# A helical minibinder against a bacterial DUF4242 domain

The surface this binder covers, on a bacterial DUF4242 domain-containing protein, spans helices, strands and loops, with nonpolar side chains lying among charged ones. The binder is a helical miniprotein of 83 residues.

Target: MNTTHLLLASLLGVITSASALANSSPAPTAGHNLYVIERNIPAAGKLTPEQLRDISRTSCGVLKDLGPEIQWVQSYVTGDKIYCIYMAPNEEMIREHAKRGGFPADSVSKVANVISPKTAE

Starting binder: NELDAMNIEELQRLARAIERIIRRLQRILDRAEEQDAEAEEPDEELRELIRILQQILFFLRLELNSTKRIIERKKREEAERNQ

All structures and outcomes here are computed, so real binding may differ. Each variant is made from, and compared with, the template: the best design so far. Residues belong to the binder unless marked as the target's.

## The second helix and its flanks

What does R61Y+L62S+N65Q do? R61 grazes target G102, L62 rests against target Q51 and I55, and N65 lies on target D54.

Result: The modelled interaction gets much weaker, and the binder cannot be placed reliably. Losing leucine's nonpolar bulk is a plausible cause, though the edits are not separated.

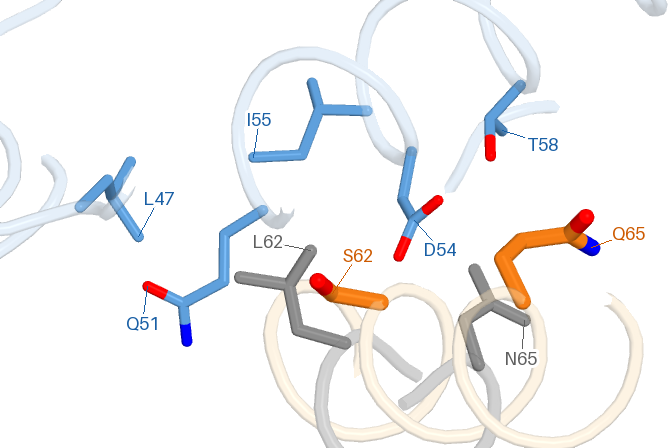
L62S and N65Q near target Q51, D54 and I55, with old side chains gray, new ones orange and target residues blue. Each close-up shows one of several predicted models, with close polar atoms joined by dashes; the discussion ignores those that don't recur across predictions.

How does E33L+Q55R fare? E33, in the first helix, forms a salt bridge with target K99. Q55 hydrogen-bonds to the backbone of target N40 and touches target P42.

Result: The modelled interaction weakens. L33 leans on target K99, while R55 pairs with target D106. The new salt bridge may not repay the loss of glutamine's contacts and the old ion pair.

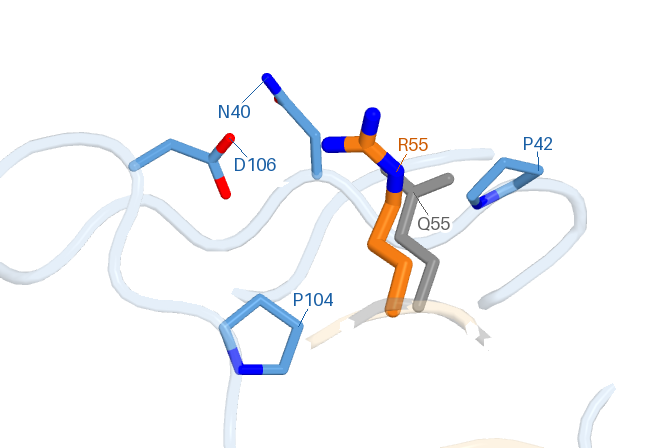
Q55R with target N40, P42, P104 and D106.

What follows from F58V+N65D? F58 nestles among target I41, I55, F103 and P104, and N65 meets target D54.

Result: A much weaker modelled interaction, with no dependable placement. Valine probably underfills the hydrophobic pocket, and aspartate would put a negative charge beside target D54.

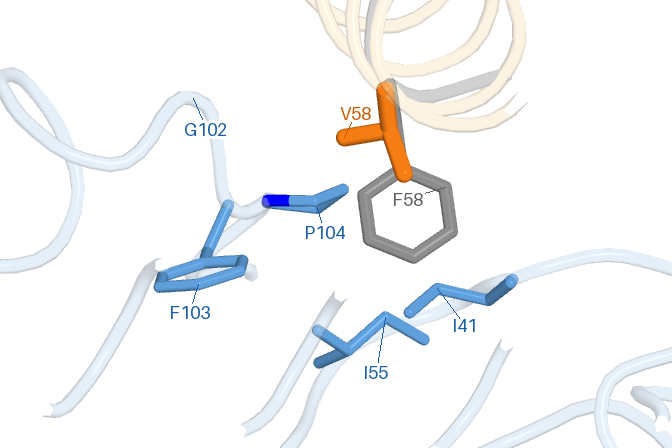
F58V overlaid on the earlier pose, among target I41, I55, F103 and P104.

And E33W+N65I? These edits replace the salt-bridge partner of target K99 and the amide beside target D54.

Result: The modelled interaction gets stronger, and this variant becomes the template. W33 lies against target K99 and I65 against target D54, although D30 loses its salt bridge to target K99 and L62 leaves target Q51. Both new side chains may cover the carbon portions of their charged partners, and isoleucine also suits a helix better than asparagine.

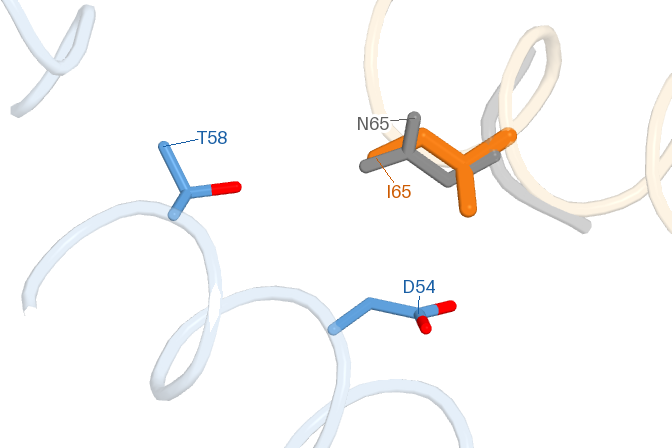
N65I beside target D54 and T58.

What happens with Q55D+F59M+R69P? Q55 holds the backbone of target N40, F59 covers target I41 and P42, and R69 forms salt bridges with target E50 and D54.

Result: The modelled interaction is far weaker and the pose uncertain. Proline removes the positive charge and probably disturbs the helix, but the other edits may also contribute.

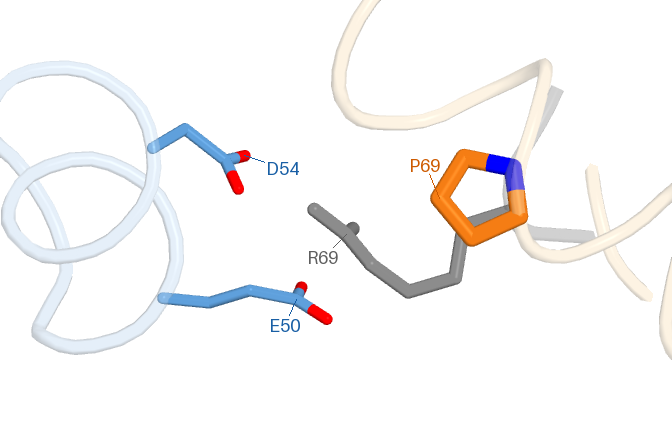
R69P overlaid on the earlier pose, near target E50 and D54.

## The acidic patch and the central contacts

What does I65K+R69E bring? I65 touches target D54, and R69 pairs with target E50 and D54.

Result: The modelled interaction weakens sharply. K65 still touches target D54 and L62 regains target Q51, but E69 now sits close to both acidic residues. Repulsion replacing attraction is the likeliest explanation.

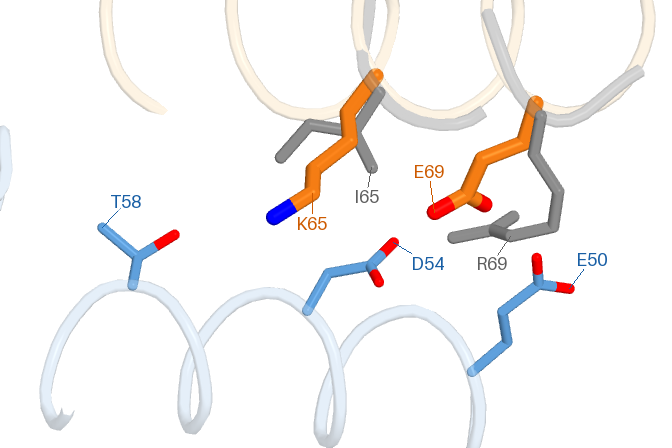
R69E and I65K with target E50, D54 and T58.

Where does R51K+L62Y lead? R51 only brushes target D106, while L62 sits against target I55.

Result: To a much weaker modelled interaction, without a trustworthy pose. The lysine edit keeps the charge at a marginal contact, so suspicion falls on tyrosine, which may be too bulky here.

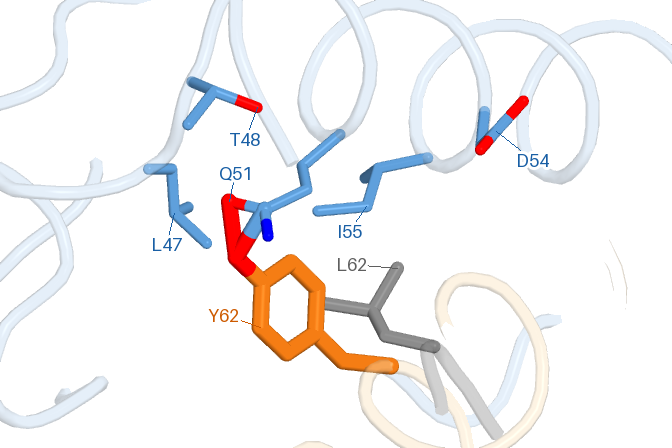
L62Y near target L47, Q51, D54 and I55.

What about R51Q+L62F+R69I? The old residues reach target D106 (faintly), target I55, and target E50 and D54, respectively.

Result: The modelled interaction becomes far weaker, and no clear placement emerges. The ring may crowd position 62, and isoleucine cannot form R69's salt bridges.

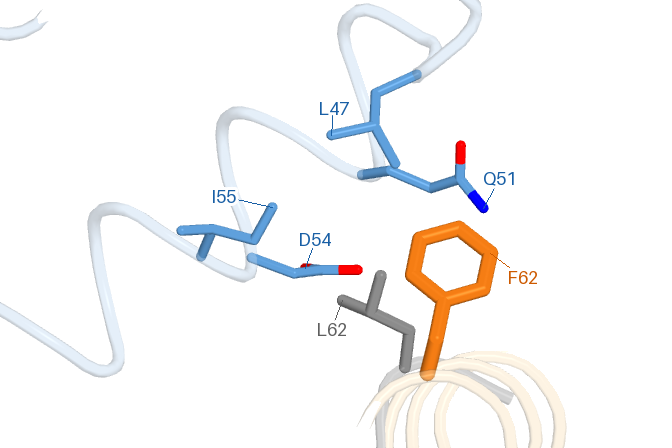
L62F overlaid on the earlier pose, near target L47, Q51, D54 and I55.

How does Q55K+F59L+I65M compare? Q55 meets target N40 and P42, F59 meets target I41 and P42, and I65 meets target D54.

Result: The modelled interaction is about unchanged, so the template stays. K55 touches target N40 and P104 and pairs with target D106, L59 only skims its partners, and M65 keeps target D54. Q54 loses target P104, and R69 its salt bridge to target E50. Gains and losses may cancel.

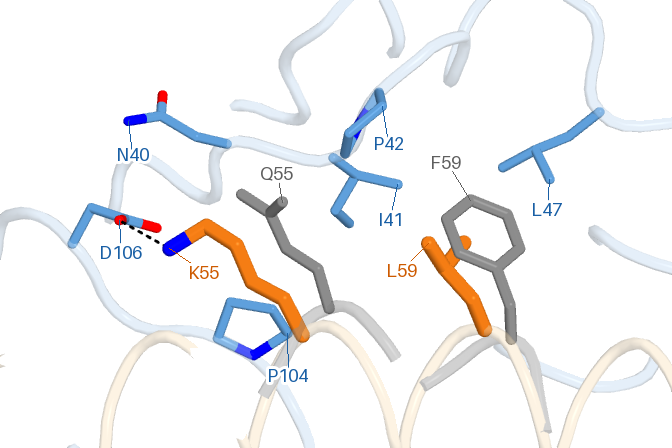
Q55K and F59L with target N40, I41, P42 and D106.

What comes of Q54N+F59V+L62T? Q54 lies on target P104, F59 on target I41 and P42, and L62 on target I55.

Result: The modelled interaction gets weaker, and the binder shifts. N54 hardly reaches target P104, V59 loses steady contact, and T62 meets target Q51 instead. Q55 trades its hydrogen bond from target N40 to target D106, and S66 gains one to target Q51. These polar gains apparently cannot replace the packing of the larger side chains.

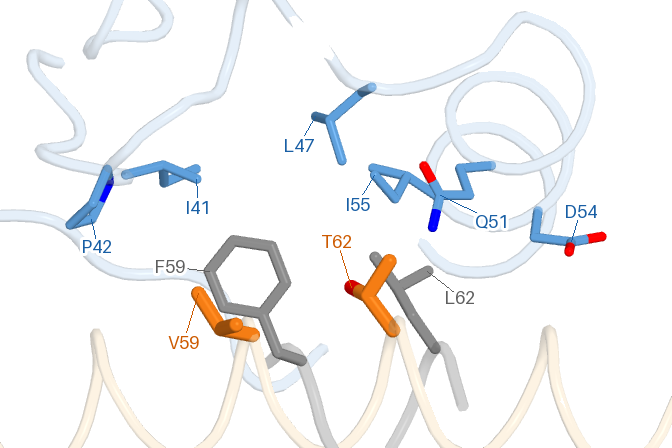
L62T and F59V near target I41, P42, Q51 and I55.

And F58V+I65M? In this template, F58 contacts target I41, I55 and F103, and I65 contacts target D54.

Result: The modelled interaction falls off steeply. V58 merely grazes target G102 and P104, while M65 keeps target D54 and L62 regains target Q51. Since I65M was tolerated in an earlier combination, the emptied pocket is the likely cause.

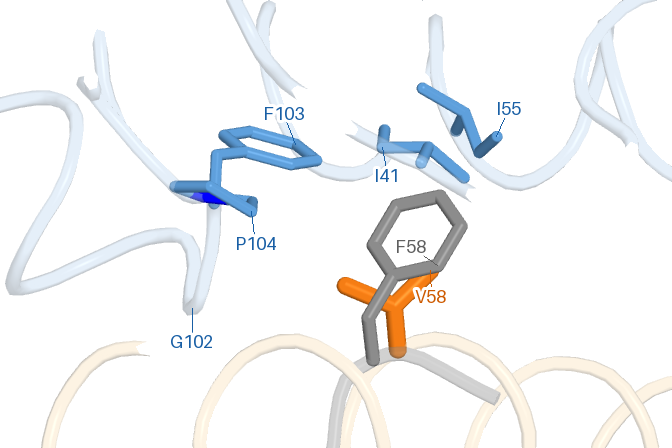
F58V among target I41, I55, G102, F103 and P104.

## The rim and the outer surface

What does E10Q+E48Q+Q54I do? E10, in the first helix, and E48, in the second, have no lasting target contact. Q54 rests on target P104.

Result: The modelled interaction gets much stronger, and this is the new template. Q10 and Q48 stay clear of the target, while I54 rests on target P104. A nonpolar partner plausibly suits the proline ring better, though removing two negative charges may also help.

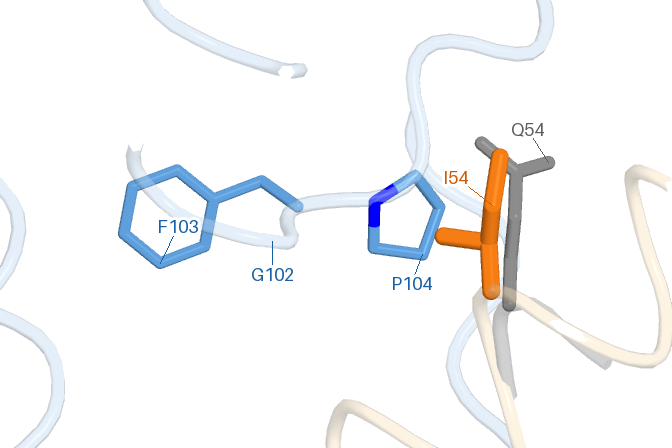
Q54I beside target G102, F103 and P104.

How does R51N+L62F+I65E fare? R51 brushes target D106, L62 touches target I55, and I65 touches target D54.

Result: The modelled interaction is much weaker, with the binder's position unresolved. Crowding at 62 and repulsion from target D54 are both plausible. Each aromatic edit at 62 has come with an edit at 51, so their effects remain entangled.

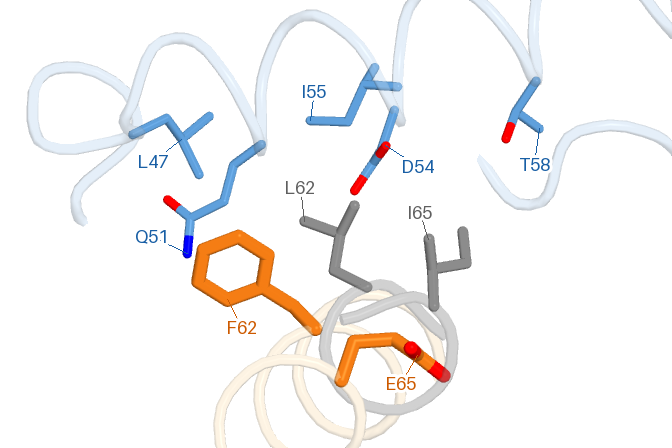
L62F and I65E near target Q51, D54, I55 and T58.

What happens with E19A+E44P+E45A? E19 is in the first helix, E44 and E45 are early in the second, and none holds the target.

Result: The modelled interaction barely changes, and the edits are not kept. The new residues also stay off the target. Proline is probably tolerated because it lies at the helix's start.

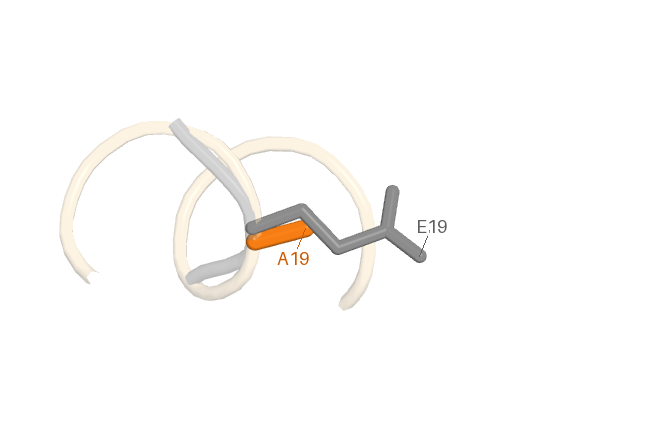
E19A, with no target residue close enough to draw.

And E34A+E40G+I52E? These sit in the first helix, the connecting loop and the second helix, all without steady target contact.

Result: Much the same modelled interaction, so the template stands. The replacements gain no partners, which probably explains the indifference.

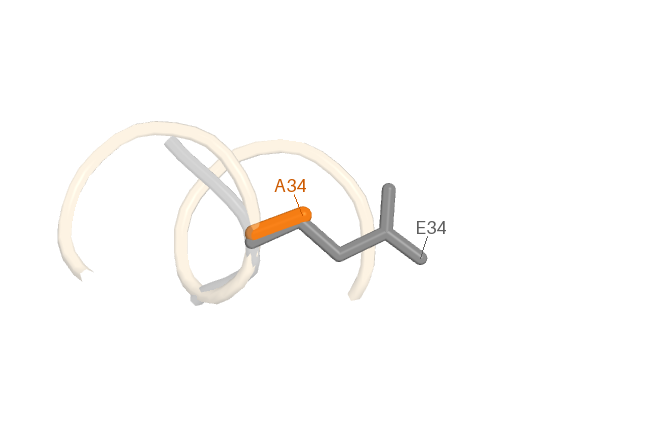
E34A, with no target residue in drawing range.

What does W33E+L49Q change? W33 lies against target K99, while L49, in the second helix, has no regular partner on the target.

Result: The modelled interaction holds level, and the template is retained. E33 restores the salt bridge, Q49 stays off the target, and R69 comes near the like-charged target R57. Target K99 seems to accept either kind of partner.

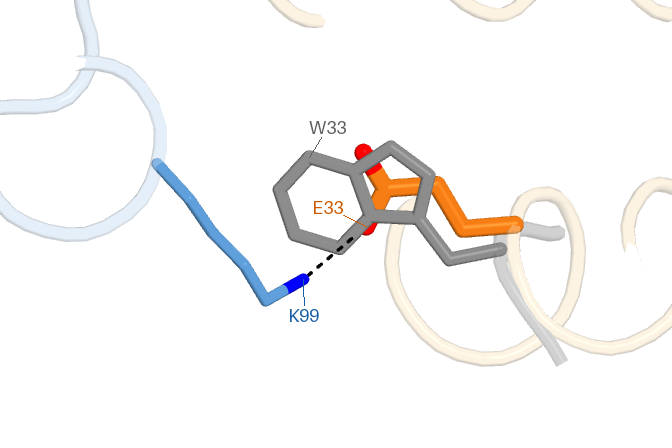
W33E beside target K99.

How about W33E+E45A? W33 again starts against target K99, and E45 away from the target.

Result: No appreciable change in the modelled interaction, and no new template. E33 pairs with target K99, and A45 makes no steady contact. This suggests that the earlier gain from E33W+N65I owed more to N65I, although that edit is never tested alone.

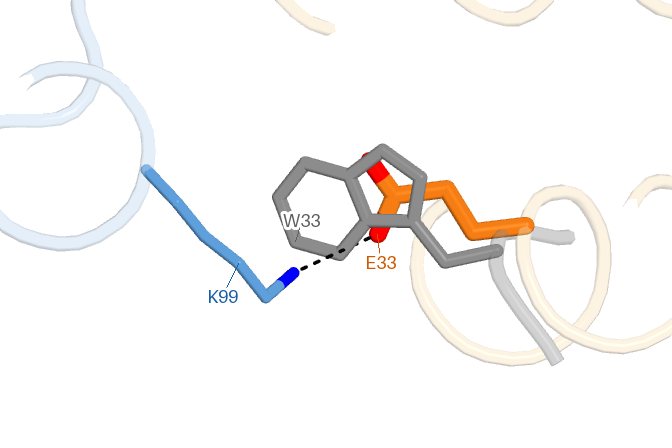
W33E with target K99.

## What this target wants

The best design carries E10Q+E33W+E48Q+Q54I+N65I. Its modelled interaction is much stronger than the starting binder's, and its interface is predicted with confidence.

Final binder: NELDAMNIEQLQRLARAIERIIRRLQRILDRAWEQDAEAEEPDEELRQLIRILIQILFFLRLELISTKRIIERKKREEAERNQ

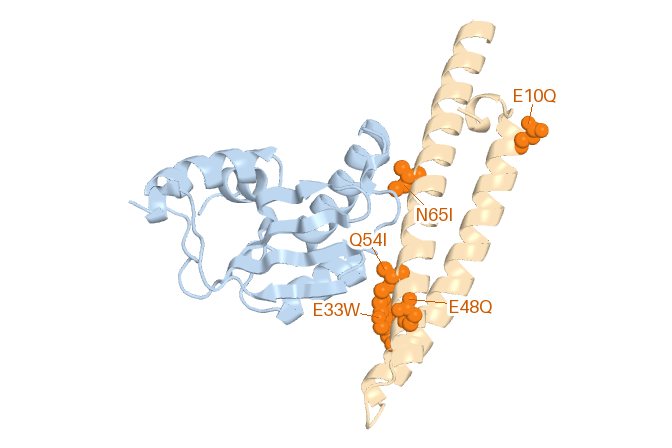
The final complex, with the target pale blue, the binder pale orange and side chains changed from the start as orange spheres.

The predictions favor a mostly nonpolar face on the second helix. At its center is F58, a large ring among target I41, I55, F103 and P104. Around it they favor isoleucine at 54 against target P104, a sizeable hydrophobic residue at 59 over target I41 and P42, leucine at 62 against target I55, and isoleucine or perhaps methionine at 65.

The favored polar anchors are Q55, bonded to the backbone of target N40, and a positive R69 facing target E50 and D54. Position 33 accepts tryptophan or glutamate, and several outer positions tolerate change.

Judging from combined edits, the predictions disfavor shrinking 58, placing small polar or aromatic residues at 62, putting acids at 65 or 69, and introducing proline at 69.